Tuning an antibody against a phage DUF2188 protein

The starting design was an antibody Fv directed at a DUF2188 domain-containing protein from unclassified Caudoviricetes. All structures and binding effects described here were computed, not measured.

Target: MAKTVDALPTVETAPWRKYADGKAWQLDTQTDLDPPTTAAKARQAAYAWARRNGFQGSFRTDGEHTLYLEMHPAEAAGE

Starting design: VH: EVQLLESGGDLIQPGGSLRLSCAASGVTLSKYAMSWVRQAPGKGLEWVSIIYLKGSTYYADSVKGRFTISRDNSKNTLYLQMHSLRAEDTAVYYCARGGRDYGMGVWGKGTTVTVSS VL: DIVMTQSPSFLSASVGDRVTITCRASQGIFEDLAWYQQKPGKAPKLLIQAASRLKSGVPSRFSGSGSGTEFTLTISSLQPEDFATYYCQQSFDKPYTFGQGTKVEIK

Modelled complex:
């Protein structure tokens, strides 16, 4: 089960980074994300984040509110 | 100059086992997602397996349970351990380096596996 | 599995022709599409990544376009060295499947 945040980040805290650990995650996009969003919009955002940060994975939706994701580094980031 | 060099391809009987190696130079393999891709004679390319930086592995359904991808970082070498080989596994096997741009930009020359009675 | 379908499977063309190869994905893959060139007896060579980004060192006569489910590789003026087989590959969802290939032949 994915975890929610208490407030929108005002600092460099990407909501997707905590799911980029190589494990498969199931997110309820109404309760696990803030603001709540659709699975389609969440998938697009997660995918865009993954591309920008050098991750590769799978991004699957089920209905309007369920996102499954799994992200792996495709190359060392140099950090 | 990055180079990948496969070895270990051979003629083998069905049911046999074989281990392919992919030696890398000019690049540290543990910094990249690495894949095996095969090509049967006269056929197209088929993705076989990938290993990610942290060691997670994935396989095409056609080889799942029979093939194991692994990496030895101290030798900078990628492996494909193949068991229960079948005639349809006959192919040239390539190792290929991925990256953040998702294309496989570096390929080895290939090693040939022939499975025949 | 995401099925990648190339069209045409074979293409006969003359030097100087504009060549277009299409790749269709069975579901949306955003821009996670690569194009490869392969000559007989050789390993594939990456031409285009992220649907439209030309790999360094690849001649500018090659271009890619598309997103979602429909993608196109274009060679603006075919050269003798471009007679080869071309493959598309998606990298959006495992397994990372290839198209069946398009063989480009002279004449």
């Amino acid at each position: 089960m994915a975890k929610t945040v208490d407030a929108l980040p005002t600092v460099e805290t990407a909501p997707w980074r905590k799911y980029a650990d190589g494990k498969a995650w199931q997110l309820d996009t109404q309760t696990d994300l803030d603001p709540p969003t659709t699975a389609a919009k969440a998938r697009q955002a997660a995918y865009a984040w993954a591309r920008r940060n050098g991750f590769q994975g799978s991004f699957r939706t089920d209905g309007e509110h369920t996102l499954y994701l799994e992200m792996h580094p495709a190359e060392a980031a140099g950090e | 100059e990055v180079q990948l060099l496969e070895s270990g391809g051979d003629l083998i009987q069905p049911g046999g086992s074989l281990r392919l190696s992919c030696a890398a130079s000019g690049v540290t393999l543990s910094k990249y997602a690495m894949s095996w891709v095969r090509q049967a004679p006269g056929k197209g390319l088929e993705w076989v397996s990938i290993i990610y930086l942290k060691g997670s592995t994935y396989y095409a359904d056609s080889v799942k349970g029979r093939f194991t991808i692994s990496r030895d970082n101290s030798k900078n070498t990628l492996y494909l351990q193949m068991h229960s080989l079948r005639a349809e596994d006959t192919a040239v096997y390539y190792c290929a380096r991925g990256g953040r741009d998702y294309g496989m930009g570096v390929w080895g020359k290939g090693t040939t596996v022939t499975v025949s009675s | 599995d995401i099925v990648m379908t190339q069209s045409p499977s074979f293409l006969s063309a003359s030097v100087g022709d504009r060549v277009t190869i299409t790749c269709r994905a069975s579901q949306g893959i955003f821009e996670d599409l690569a194009w490869y060139q392969q000559k007989p007896g050789k390993a594939p060579k990456l031409l285009i990544q992220a649907a439209s980004r030309l790999k360094s060192g690849v001649p500018s006569r090659f271009s890619g376009s598309g997103s979602g489910t429909e993608f196109t590789l274009t060679i603006s003026s075919l050269q003798p060295e471009d007679f080869a087989t071309y493959y598309c590959q998606q990298s959006f969802d495992k397994p990372y499947t290839f198209g069946q290939g398009t063989k480009v032949e002279i004449k």

Numbering is sequential along each chain. Antibody residues are marked VH or VL, and unmarked residues belong to the target.

VH lay along the target's loop from His72 to Ala76, making backbone hydrogen bonds to Ala74 and Ala76, while CDR-H3 reached the stretch from Arg51 to Gln56. VL covered a helix and neighboring strands. VL Phe30 and VL Phe92 rested against Tyr47, and salt bridges joined VL Asp32 to Arg51, VL Asp93 to Arg60, and VL Lys94 to Glu70. Each mutant was built on the best design so far, the incumbent, and compared with it.

1. VH L53K replaced a leucine lying against Pro73, Glu75 and Ala76, while VH Y102W replaced a tyrosine touching Arg51, Phe55 and Gln56. The mutant was predicted to be strongly affinity-lowering and was dropped. No reliable pose emerged. Lysine may have suited the leucine's packing role poorly, or tryptophan may have been too bulky.

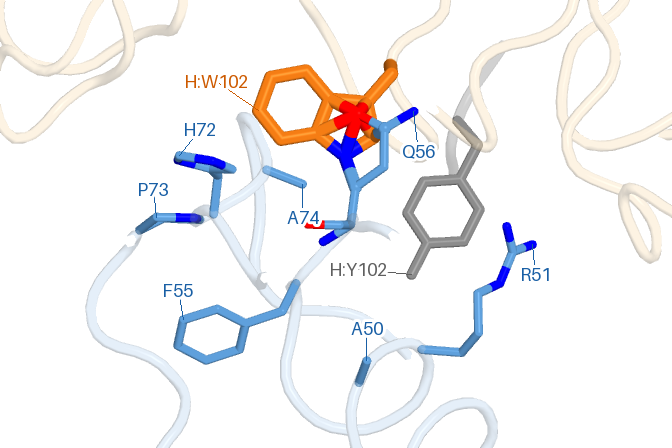
VH Y102W is shown near Arg51, Phe55 and Gln56, with the old side chain gray, the new one orange and target residues blue. Each close-up shows one of several predicted models, with close polar atoms joined by dashes; the discussion ignores those that don't recur across predictions.

2. VH G99R put a long side chain where glycine grazed Ala74 and Glu75, and VL D93G removed the aspartate bonded to Ser58 and Arg60. With these swaps, the modelled complex seemed far more loosely bound. Its geometry was uncertain, but crowding in CDR-H3 and a lost salt bridge were both plausible causes.

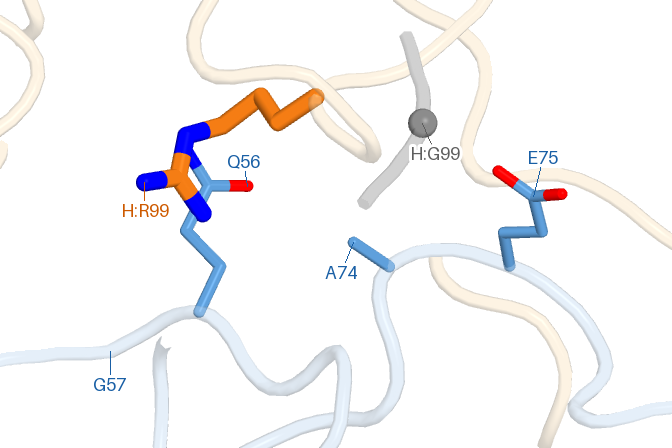
VH G99R is overlaid on the incumbent's pose beside Gln56, Ala74 and Glu75.

3. VH Y52K replaced a ring resting on His72. VH R100D replaced an arginine that hydrogen-bonded to the Arg52 backbone and lay against Gly54 and Glu75. Should the binder carry both, its affinity was expected to fall sharply. The antibody could not be placed with confidence. An aspartate near Glu75 may have been repelled, and losing the ring may also have hurt.

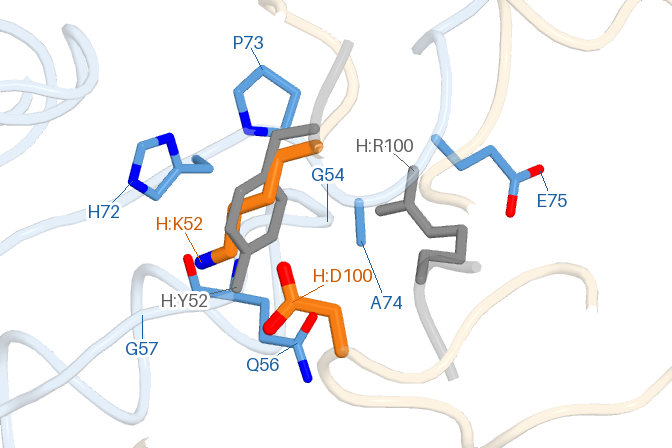
VH R100D and VH Y52K are overlaid on the incumbent's pose near Gly54, His72 and Glu75.

4. VH R100G, on its own, removed that same arginine side chain from beside Arg52, Gly54 and Glu75. For this mutant, predicted binding strength shrank drastically. Although no dependable structure resulted, the lone swap showed that the position mattered, probably through arginine's contacts or because glycine made the loop too flexible.

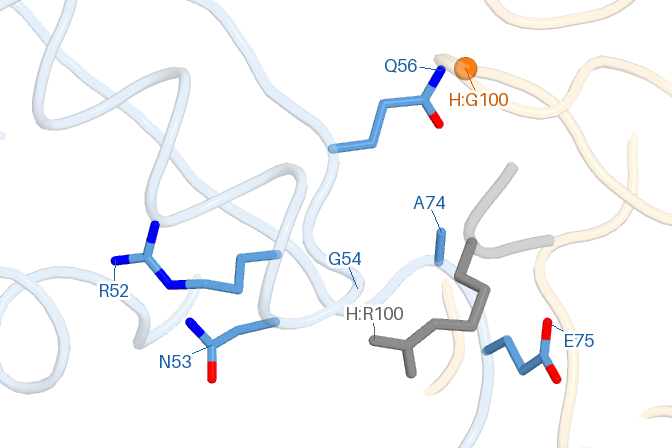
VH R100G is superimposed on the incumbent's pose with Arg52, Gly54 and Glu75.

5. VH Y32L and VH Y52M exchanged the rings touching Glu75 and His72, respectively, for nonaromatic hydrophobic side chains. The pair was computed to be severely affinity-lowering. It yielded no trustworthy pose, and hydrophobicity alone apparently could not stand in for tyrosine at one or both sites.

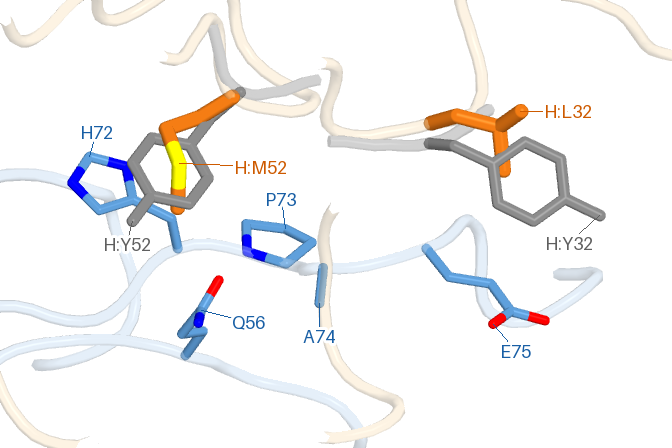
VH Y52M and VH Y32L are laid onto the incumbent's pose near His72 and Glu75.

6. VH K31R changed a residue that touched Ala76 and paired with its backbone. VH Y102M replaced the tyrosine that sat among Arg51, Phe55 and Gln56 and hydrogen-bonded to the Phe55 backbone. With both, the modelled complex seemed more tightly bound, and this mutant became the incumbent. VH Arg31 kept the lysine's contacts, while VH Met102 nestled against Phe55, Gln56 and Ala74. New hydrogen bonds linked VH Tyr52 to Gln56 and the VL Glu31 backbone to Tyr47. A slimmer side chain at VH 102 may have let the interface settle, though this mutant did not separate the swaps.

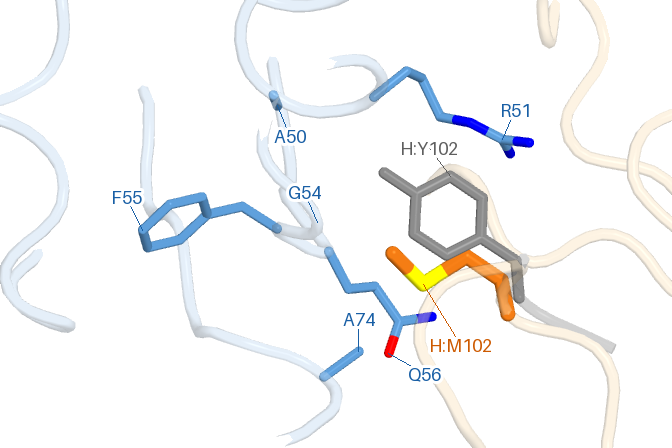
VH Y102M is shown with Arg51, Phe55, Gln56 and Ala74.

7. VL K94R replaced the lysine that hydrogen-bonded to Ser58 and paired with Glu70. Should the binder carry arginine there, its affinity was predicted to rise, so the swap was carried forward. VL Arg94 kept the salt bridge but not the Ser58 bond. VL Asp93 settled against Ser58 and Arg60, and VH Arg31 reached the Ala77 backbone, while some VH contacts with Gln56, His72 and Ala74 lapsed. Arginine's longer reach and broader charged group may have met Glu70 more comfortably.

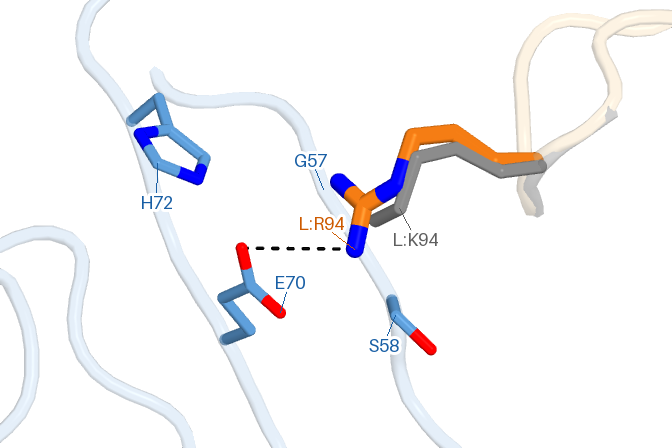
VL K94R is shown with Ser58, Glu70 and His72.

8. VH R31S shortened an arginine then contacting Ala76, Ala77 and Glu79, and VL Y96P replaced a tyrosine that only brushed Gln56 and Gly57. For this mutant, computed binding strength shrank greatly, and the incumbent stayed. No clear pose was found. Proline may have distorted CDR-L3, although the serine could also have contributed.

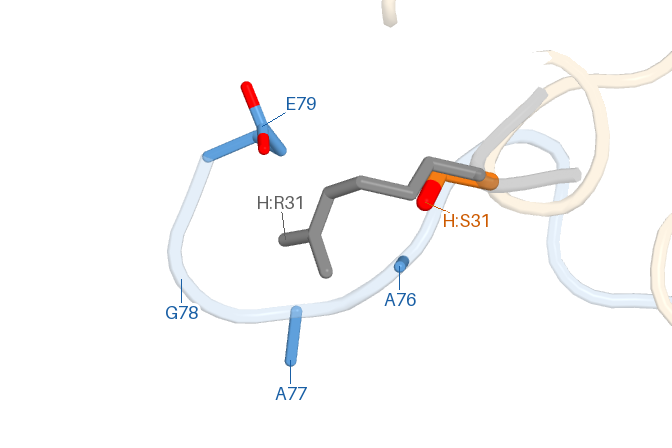
VH R31S is overlaid on the incumbent's pose alongside Ala76, Ala77 and Glu79.

9. VH L53F enlarged the leucine on Pro73, Glu75 and Ala76, while VL Y96I replaced the tyrosine skimming Gln56 and Gly57. The combination was predicted to be strongly affinity-lowering. VH Phe53 kept Pro73 and Ala76 but lost Glu75, and VL Ile96 made no lasting contact. Despite gains at Pro73 and Arg60, VL Asp32 lost its Tyr47 hydrogen bond and Arg51 salt bridge. Either swap might have nudged the antibody away from the helix.

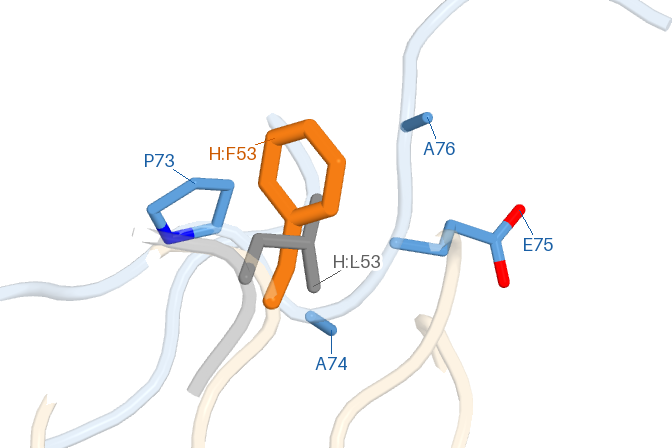
VH L53F is shown beside Pro73, Glu75 and Ala76.

10. VH K54T shortened a lysine in faint contact with Asp21, and VH M102L replaced the methionine then resting on Arg51 and Gln56. With these swaps, the modelled complex seemed more tightly bound, giving a new incumbent. VH Thr54 touched and hydrogen-bonded to His72, while VH Leu102 kept the methionine's partners. The gain came even though VL Arg94 now lay near the similarly charged Arg60. The His72 bond was a plausible cause, but leucine's shape could also have helped.

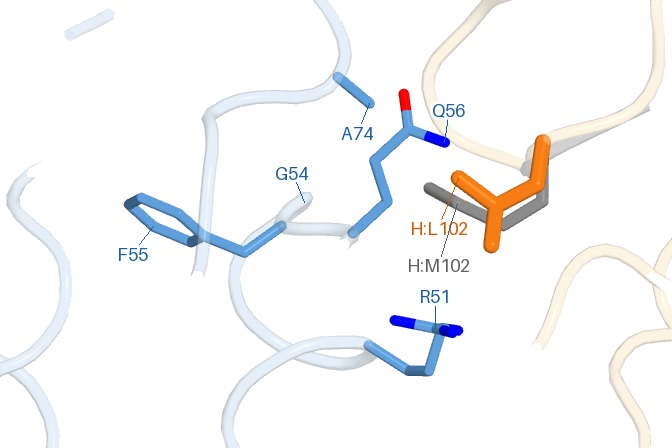
VH M102L is shown with Arg51, Phe55 and Gln56.

11. VH Y32R replaced the ring against Glu75, and VH Y52N the ring against Gln56 and His72. Should the binder carry both, its affinity was expected to fall steeply. No convincing pose remained. Any attraction between the new arginine and Glu75 apparently failed to make up for lost aromatic packing.

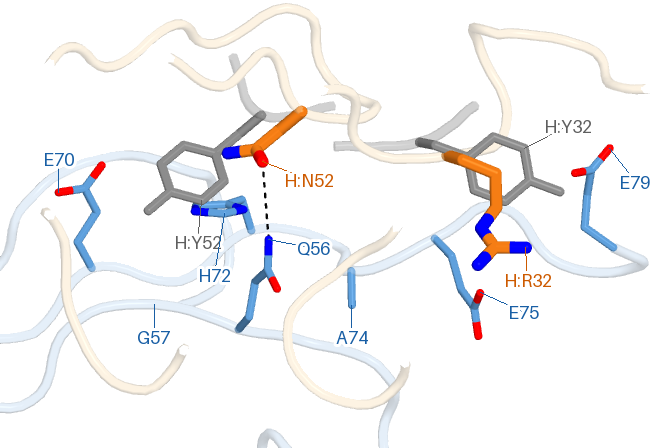
VH Y32R and VH Y52N are shown with Gln56, His72 and Glu75.

12. VL S91D added a negative charge where serine had no consistent target contact. For this mutant, predicted binding strength shrank. The aspartate only grazed Arg51, while VH Leu102 lost Gln56 and VL Glu31 lost its backbone bond to Tyr47. A charge without a good partner may have unsettled its neighbors.

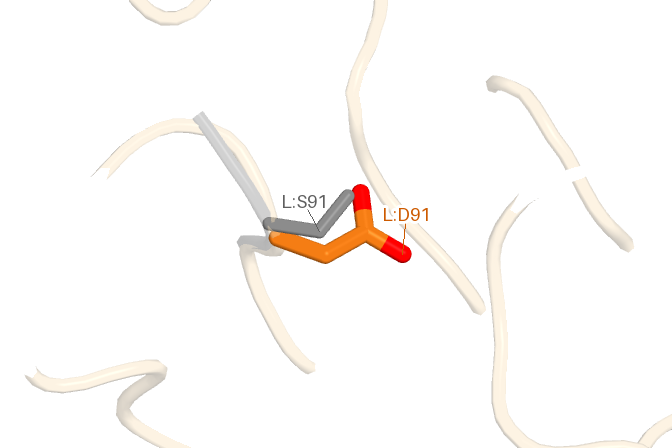
VL S91D is shown with no target residue close enough to draw.

13. VH R31K restored the original lysine where arginine now engaged just Ala76. The mutant was predicted to be roughly affinity-preserving, so the incumbent kept its arginine. Lysine made the same packing contact and backbone bond, which suggested that the gain in mutant 6 owed more to VH Y102M.

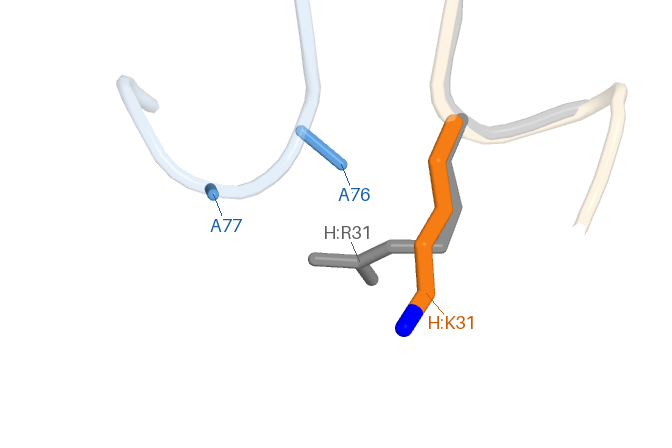
VH R31K is shown beside Ala76 and Ala77.

14. VH Y52Q alone replaced the tyrosine lying against Gln56 and His72. With glutamine there, the modelled complex seemed far more loosely bound. Its arrangement was unresolved, but a flexible polar side chain probably could not supply the ring's broad surface, consistent with the other mutants at this position.

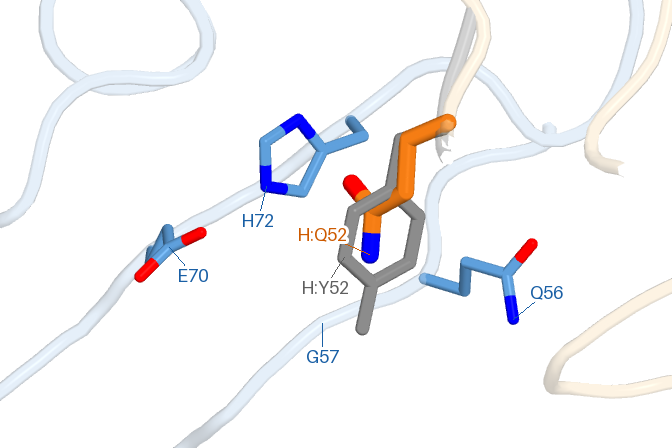
VH Y52Q is laid onto the incumbent's pose near Gln56 and His72.

15. VH L53V trimmed the leucine touching Pro73, Glu75 and Ala76, and VL F30R replaced the ring against Gln44 and Tyr47. Should the binder carry this pair, its affinity was predicted to plunge. The pose was again uncertain. Valine may have reached too little of the loop, or arginine may have been unwelcome beside an arginine-rich helix.

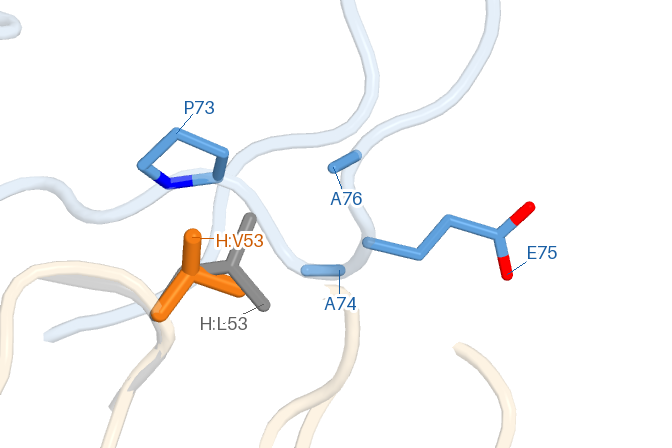
VH L53V is superimposed on the incumbent's pose with Pro73, Glu75 and Ala76.

The best design overall was mutant 10, which differed from the start by VH K31R, VH K54T, VH Y102L and VL K94R. It was predicted to bind far better than the starting design, through a confidently modelled interface.

Final design: VH: EVQLLESGGDLIQPGGSLRLSCAASGVTLSRYAMSWVRQAPGKGLEWVSIIYLTGSTYYADSVKGRFTISRDNSKNTLYLQMHSLRAEDTAVYYCARGGRDLGMGVWGKGTTVTVSS VL: DIVMTQSPSFLSASVGDRVTITCRASQGIFEDLAWYQQKPGKAPKLLIQAASRLKSGVPSRFSGSGSGTEFTLTISSLQPEDFATYYCQQSFDRPYTFGQGTKVEIK

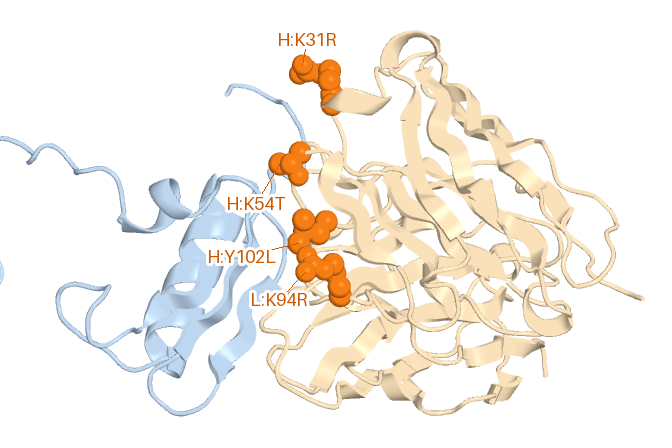
The final complex is shown with the target pale blue, the binder pale orange and side chains that differ from the start as orange spheres.

Along the target's His72 to Ala76 loop, the predictions favored backbone pairing from VH 31 and VH 33, with either lysine or arginine at VH 31. Single swaps supported tyrosine at VH 52, arginine at VH 100, and arginine at VL 94 facing Glu70. Paired swaps pointed less firmly to a small hydrogen-bonding threonine at VH 54, methionine or leucine at VH 102, and keeping VH Tyr32 and VH Leu53.

Over the helix and strands, the favored design retained aromatic rings at VL 30 and VL 92 against Tyr47, and aspartates at VL 32 and VL 93 opposite Arg51 and Arg60, though none of these was tested alone. The predictions argued against stripping out interface rings, shortening VH Arg100, or adding a poorly paired charge at VL 91. They also suggested caution at VH Gly99 and VL Tyr96, which hardly touched the target yet were changed only in mutants that fared far worse.